# Nanobody design review: flagellar protein FliE

The target is the flagellar hook-basal body complex protein FliE from Proteinivoraceae.

Target sequence: MIERIGANLNLTQRQGTTTNNKGFGYYLQNALKEVNRLEKEADNLTKKLAAGENVDLHDVMIATEKANIALQLTVQVRNKAVEAYNEIMRMQV

Starting nanobody, numbered sequentially rather than by an antibody scheme: EVQLVESGGGLVQTGDSLRLSCAASGSSSIIYIMAWFRQAPGKQRELVARVNSRGSTIYADFAKVRFTISRDTAKQTVYLQMSSLRPEDTAVYYCAVSAGARWYWGQGTQVTVSS

Computed backbone of the complex, before any changes:
């Protein structure tokens, strides 16, 4: 019945006051690295198809679409974040 | 909706050259990939070459020496320059583009290479 009292221990962080504060640019760069990875995967499949290796055209087309979608989403997220930042800055004096 | 208009096919002799072109229209998205495929009767459709939005190209082994893909971004047009044509190049050649997270195909243009 009262076992929750022990589970509510107030543990403080043992690390110093410096926080690991990763800015938006860090996350945007990581998203762009993922886009580049997906593009390389699609290009590798395309090269295998071009060499006559056992690769299905459908798989090449899907991998290409994934890379394109990832790029478009990353650009749109960046653009929306810039719009939101600009809107917040307009609210201030 | 992307629409593709292919041209430049025809009947030629062994050793001749042809230039295929394919104009893309109606896309509100950047065209990510432009490519040429071909399909001979009774065979599977195979990649000839593709070019991405940065101008990087990939060629099938049979095309590396004799064929050149290029694109004109302003006209949204892809070209395939085919040289030293052989009877085994006889096929329907299809334009394909990747835009707006979809692939679009042309109707194809016949290339026939006689002995």
């Amino acid at each position: 019945m009262i076992e929750r009292i022990g589970a509510n221990l107030n543990l403080t962080q043992r690390q110093g006051t410096t926080t690991n504060n990763k800015g938006f640019g860090y996350y945007l760069q990581n998203a762009l690295k993922e886009v580049n990875r997906l593009e390389k995967e699609a290009d590798n499949l395309t090269k295998k198809l071009a060499a006559g290796e056992n690769v299905d055209l459908h798989d090449v087309m899907i991998a290409t679409e994934k890379a394109n979608i990832a790029l478009q989403l990353t650009v749109q997220v960046r653009n929306k974040a810039v719009e939101a930042y600009n809107e917040i800055m307009r609210m201030q004096v | 909706e992307v629409q593709l208009v292919e041209s430049g096919g025809g009947l030629v002799q062994t050793g001749d050259s042809l230039r295929l072109s394919c104009a893309a229209s109606g896309s509100s998205s950047i065209i990510y990939i432009m490519a040429w495929f071909r399909q001979a009767p009774g065979k599977q459709r195979e990649l000839v070459a593709r070019v991405n939005s940065r101008g990087s190209t990939i060629y099938a082994d049979f095309a590396k020496v004799r064929f050149t893909i290029s694109r004109d971004t302003a006209k949204q047009t892809v070209y395939l320059q085919m040289s030293s044509l052989r009877p085994e190049d006889t096929a329907v050649y299809y334009c394909a583009v990747s835009a707006g997270a979809r692939w679009y195909w042309g109707q194809g243009t016949q290339v026939t290479v006689s002995s």

All structures and changes in binding described here are computed predictions, not measurements.

## CDR1 and the neighbouring loops

The first variant is S28D+I33A+S53I. Binder I33 in CDR1 only grazes target T64, while S28 in CDR1 and S53 in CDR2 make no lasting contact. The combination is predicted to be advantageous and becomes the incumbent, the design that later swaps build on. D28 stays free, A33 still grazes T64, and I53 brushes target L71. Binder R54 and S98 gain hydrogen bonds to target N36 and N68, respectively, while binder A60 leaves target A50. The benefit may be indirect, and no single swap can be credited.

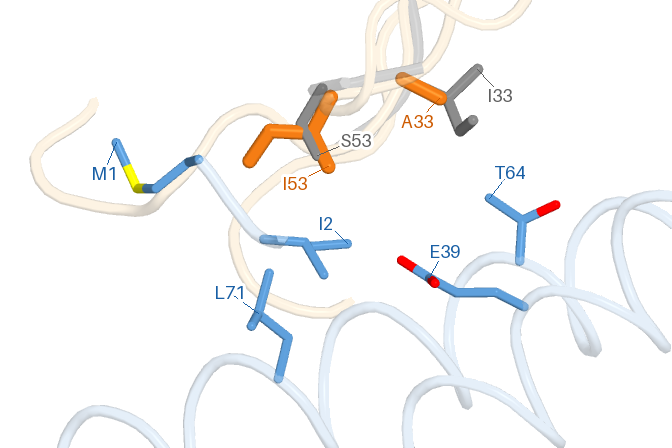
S53I and I33A near target E39, T64 and L71, with the old binder laid onto the new pose, old side chains gray, new ones orange and target residues blue. Only one of the repeated predictions is pictured each time, with dashes for its possible hydrogen bonds; only those that persist from model to model count as bonds in the text.

S29F replaces a CDR1 serine that has no steady partner. It is predicted to be tolerated, with no real change, so the incumbent stays. The ring finds no partner either, which probably explains the indifference.

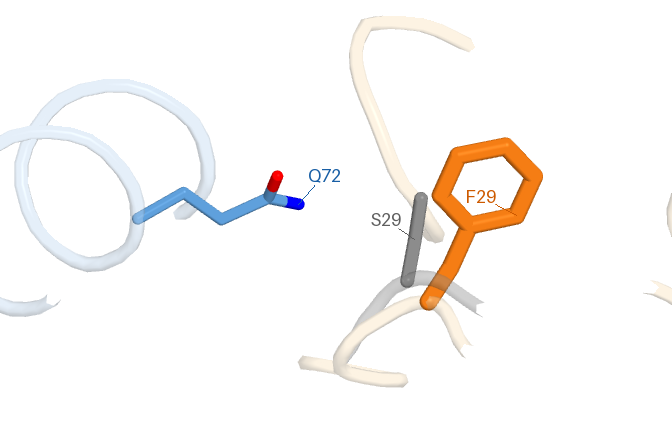
S29F beside target Q72.

Next door, I30L alters a residue that lightly touches target Q72. The prediction is neutral, and the swap is not kept. Leucine packs against target L71 and Q72, but binder R54 loses its hydrogen bond to target N36, so gain and loss may cancel.

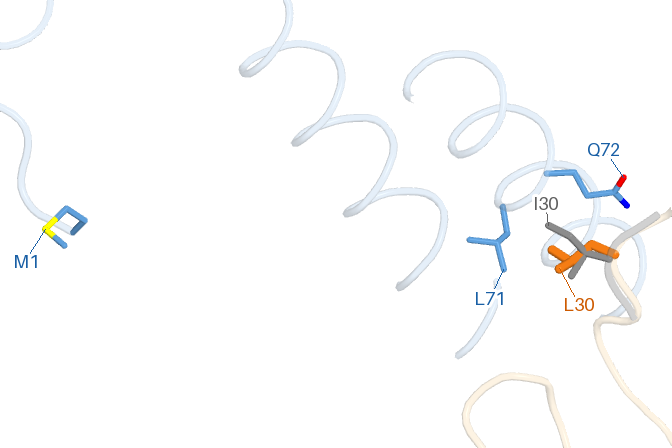
I30L with target M1, L71 and Q72.

A33V+R54F+R102D spans all three loops. Binder A33 grazes target T64, R54 forms a salt bridge with target E39 besides bonding to N36, and R102 in CDR3 brushes target E65. Together the swaps are predicted to be damaging. V33 packs against T64, but F54 rests on E39 without either polar bond, and D102 brings a negative charge close to E65. A poorer match to this acidic surface is the likely cause.

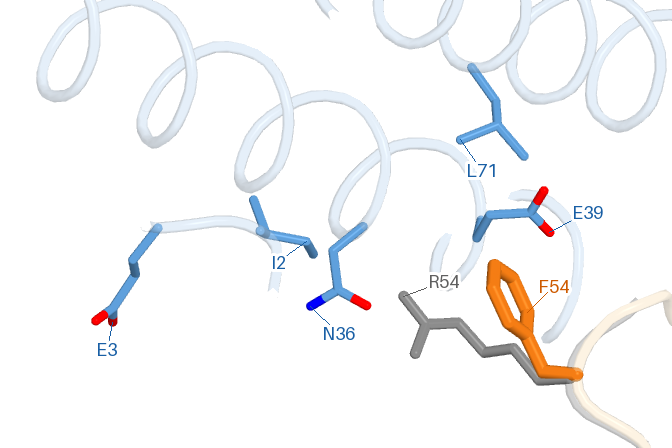
R54F with target I2, N36 and E39.

## The CDR2 face and position 33

In S29Y+R50N+I58D, the free S29 changes along with two CDR2 residues. R50 forms a salt bridge with target D43 and leans on T46, while I58 lies across target D43, T46 and K47. This variant is predicted to be severely damaging. Y29 reaches target Q72, but N50 and D58 both lose D43, and binder Y32 drops its hydrogen bond to target E39. Removing a positive charge and adding a negative one near D43 plausibly outweighs the new packing.

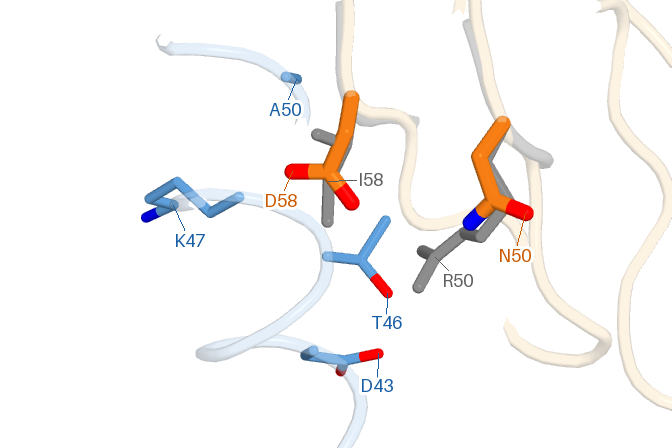
I58D and R50N with target D43, T46 and K47.

I58H changes only the isoleucine covering target D43, T46 and K47. Alone, it is predicted to be severely damaging. No reliable bound arrangement emerges, so there are no contacts to explain the result. A flat, polar ring may be a poor substitute for a branched hydrocarbon here.

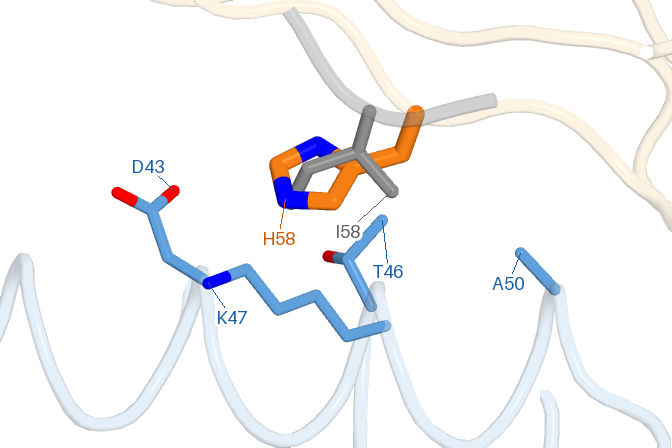
I58H with target D43, T46, K47 and A50.

S29I+R50N+R54S replaces the free serine and both arginines that pair with target D43 and E39. The predicted effect is damaging. I29 and S54 hold no contact, N50 keeps only target T46, and binder Y32 loses its bond to E39. The missing salt bridges are the likeliest reason, although neither is tested alone.

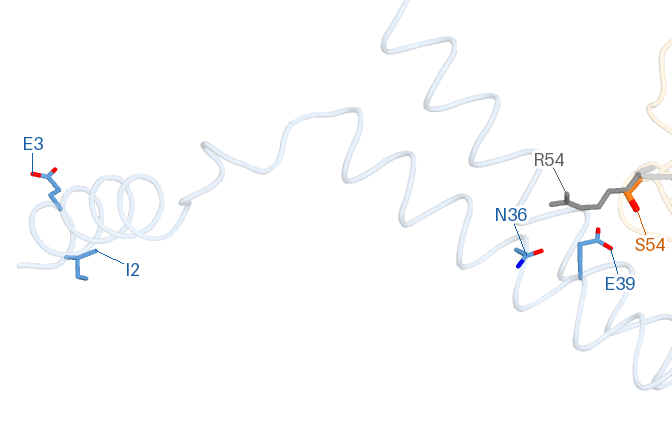
R54S with target I2, N36 and E39.

A33Y puts a large ring where alanine just reaches target T64. Severe damage to binding is predicted. Y33 packs against T64, while binder Y32 loses its contact there and binder W103 trades a hydrogen bond to the target M61 backbone for one to T64. The ring appears to crowd its neighbours, consistent with the earlier variants in which alanine fares better than isoleucine or valine.

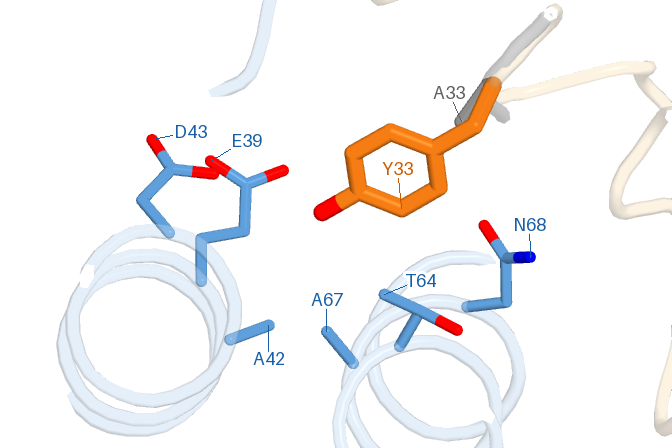
A33Y with target E39, D43, T64 and A67.

## CDR3 at target N68

S98N modifies a CDR3 serine that hydrogen-bonds to target N68. This swap is predicted to be advantageous, and the variant becomes the incumbent. Asparagine keeps the bond and adds packing against target T64, while the backbone of binder I30 gains its own bond to N68. The slightly longer side chain probably fills space without giving up polar pairing.

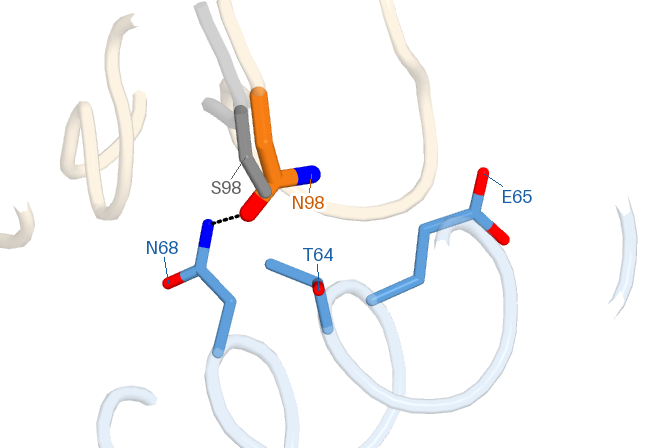
S98N with target T64, E65 and N68.

## Position 58 against target D43, T46 and K47

I58E places an acid where isoleucine covers target D43, T46 and K47. Against the new incumbent, it is predicted to be damaging. Glutamate retains T46 and K47 but loses D43, possibly through charge repulsion. Binder N52 gains a hydrogen bond to D43, while binder Y32 loses its bond to target E39.

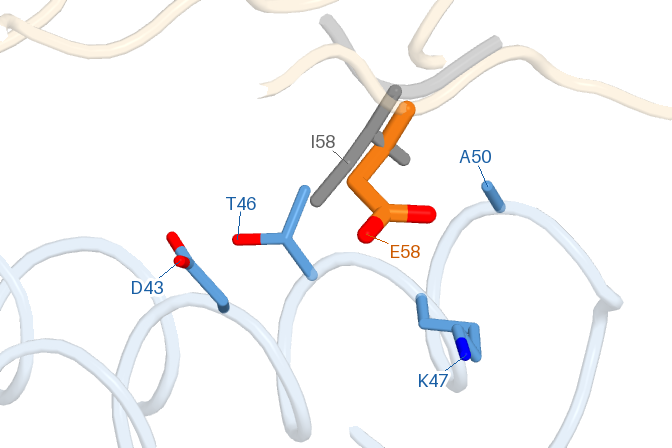
I58E with target D43, T46 and K47.

I58M offers the same three target residues a different hydrophobic side chain. It too is predicted to be damaging. Methionine touches all three, so the contacts do not explain the loss. Taken with the other swaps here, this suggests that isoleucine's compact, branched shape matters as well as its hydrophobicity.

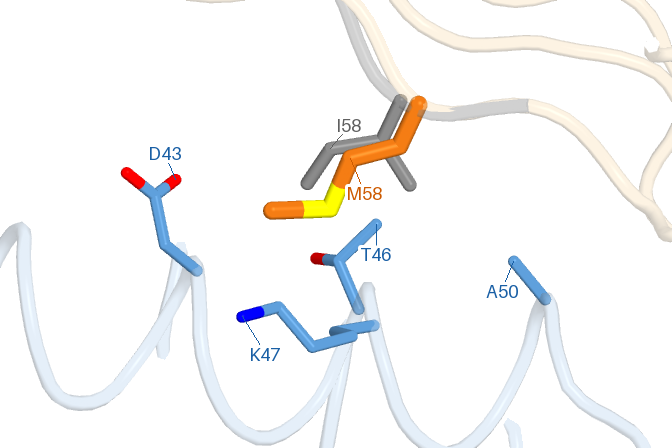
I58M with target D43, T46 and K47.

## Y32 and the surrounding CDR2 and CDR3 contacts

Y32F+R50Y+W103S alters three well-connected residues. Y32 in CDR1 hydrogen-bonds to target E39 and packs against E39, T64, A67, N68 and L71. R50 pairs with target D43, and W103 in CDR3 covers target M61, T64 and E65. The trio is predicted to be severely damaging. F32 loses the E39 bond and L71, Y50 reduces the salt bridge to a hydrogen bond, and S103 bonds to E65 but gives up tryptophan's packing and its M61 bond. New polar contacts apparently cannot cover these combined losses.

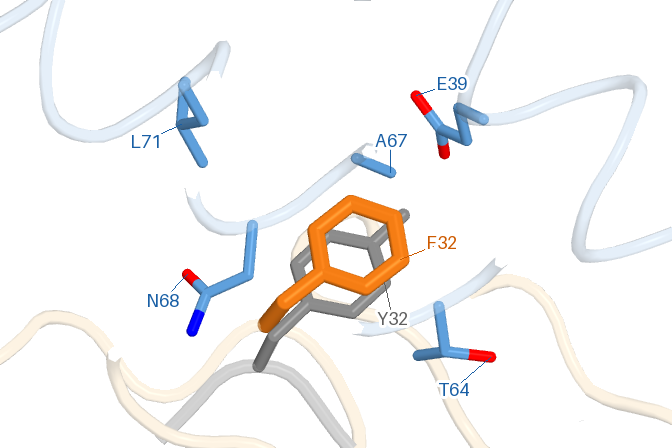
Y32F with target E39, T64, A67, N68 and L71.

Y32H+G100T+A101N changes the same tyrosine and two CDR3 residues: G100, whose backbone bonds to target N68, and A101, which rests on target I69. The outcome is predicted to be severely damaging. H32 keeps only packing against target E39 and N68, though N101 still reaches I69. Binder T100 and I30 lack the backbone bonds to N68, and R50 loses its salt bridge. A smaller ring and a less flexible loop may both contribute.

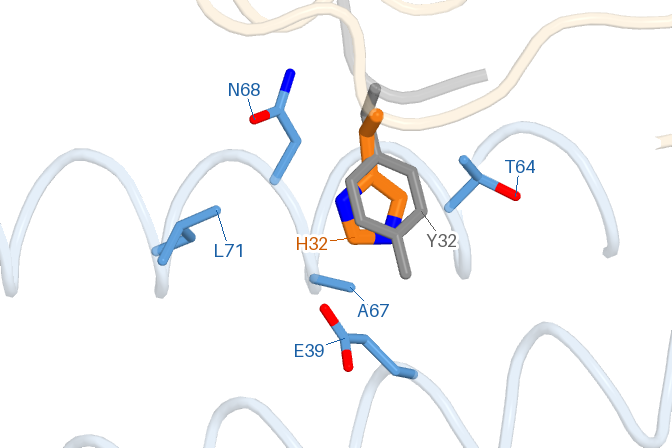
Y32H with target E39, T64, A67, N68 and L71.

Y32R+I58N+A99H replaces the tyrosine spanning target E39 and N68, the isoleucine over target T46, and a CDR3 alanine that grazes N68. It is predicted to be highly damaging. The complex cannot be modelled with confidence, leaving the new contacts unknown. Losing two packing residues at once is a plausible cause.

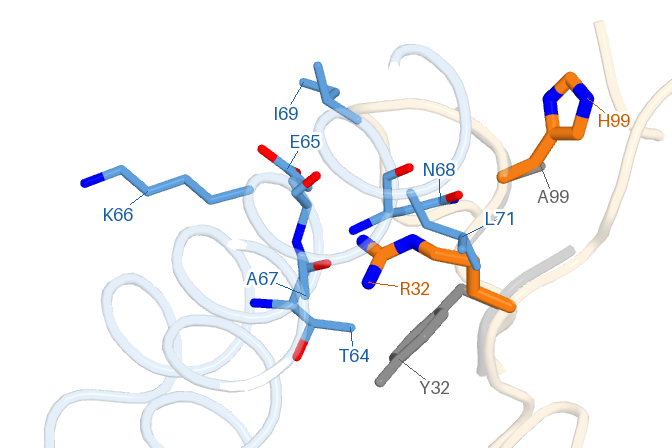
Y32R and A99H near target T64, N68 and L71, with the variant laid onto the earlier design's pose.

With R50Y+I58S+G100P, the binder contacts concerned are R50's salt bridge to target D43, I58's packing on D43, T46 and K47, and G100's backbone bond to target N68. Predicted damage is again severe. Y50 keeps only T46, S58 keeps only K47, and P100 merely brushes target N68 and Q72. Proline has no backbone NH and restricts the loop, which may compound the CDR2 losses.

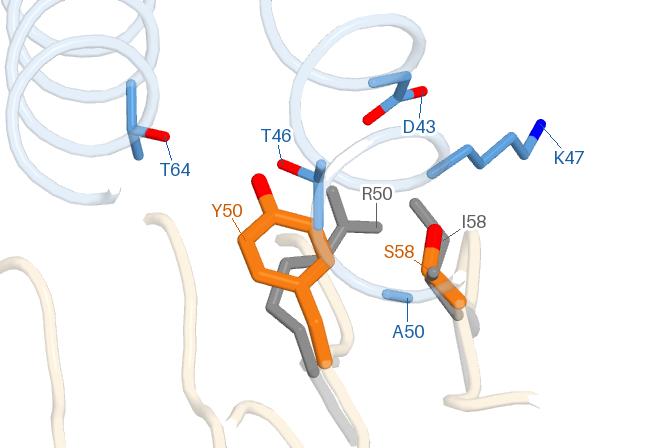
I58S and R50Y with target D43, T46, K47 and T64.

Y32I isolates the tyrosine that bonds to target E39 and also touches T64, A67, N68 and L71. The swap is predicted to be damaging. Isoleucine packs against E39, A67 and N68 but loses the hydrogen bond, T64 and L71, and binder G100 releases N68. The site probably benefits from both the reach of the ring and its hydroxyl.

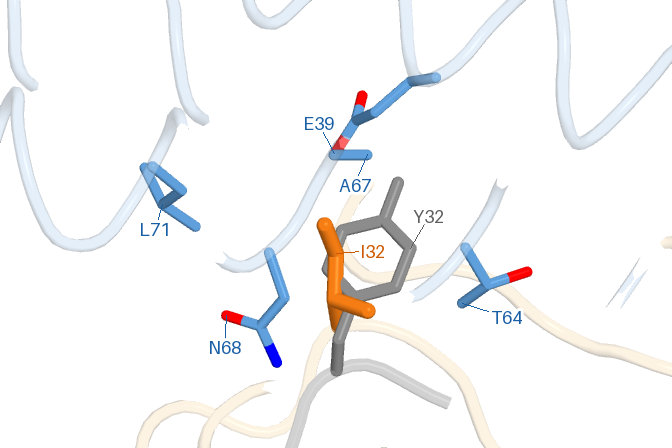
Y32I with target E39, T64, A67, N68 and L71.

## The whole interface

The best design is S28D+I33A+S53I+S98N. Its swaps together are predicted to be strongly advantageous over the start, and its interface is modelled with confidence.

Final sequence: EVQLVESGGGLVQTGDSLRLSCAASGSDSIIYAMAWFRQAPGKQRELVARVNIRGSTIYADFAKVRFTISRDTAKQTVYLQMSSLRPEDTAVYYCAVNAGARWYWGQGTQVTVSS

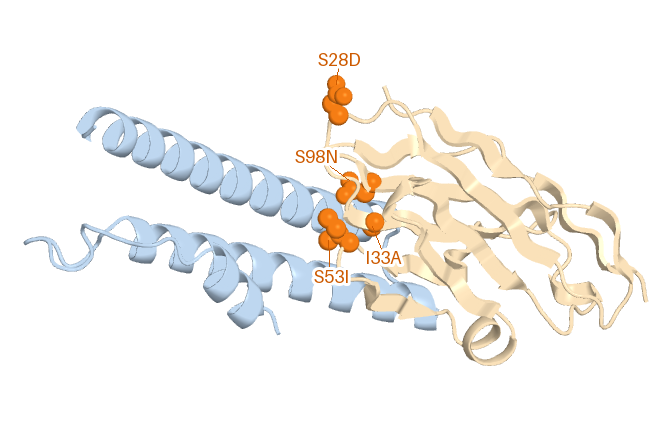
The final complex, with the target pale blue, the binder pale orange and side chains that differ from the start as orange spheres.

The predictions favor a binder with tyrosine at 32, linking target E39 to the helical surface from T64 to L71, and isoleucine at 58, covering target D43, T46 and K47. They also favor arginines at 50 and 54 opposite target D43 and E39, although that evidence comes from combined swaps.

Around target N68, the preference is for asparagine at binder position 98, supported by backbone bonds from I30 and G100. Binder W103 supplies broad aromatic packing around target M61, but like G100 it is changed only alongside other residues. Framework residues F37, L47 and W105 cover target L49, A50, L57 and M61 and remain untested.

Positions 29 and 30 each accept a hydrophobic swap without predicted gain. The predictions argue against bulk at 33, a smaller side chain at 32, removing positive charge or adding acids opposite the target's carboxylates, and replacing I58, even with methionine.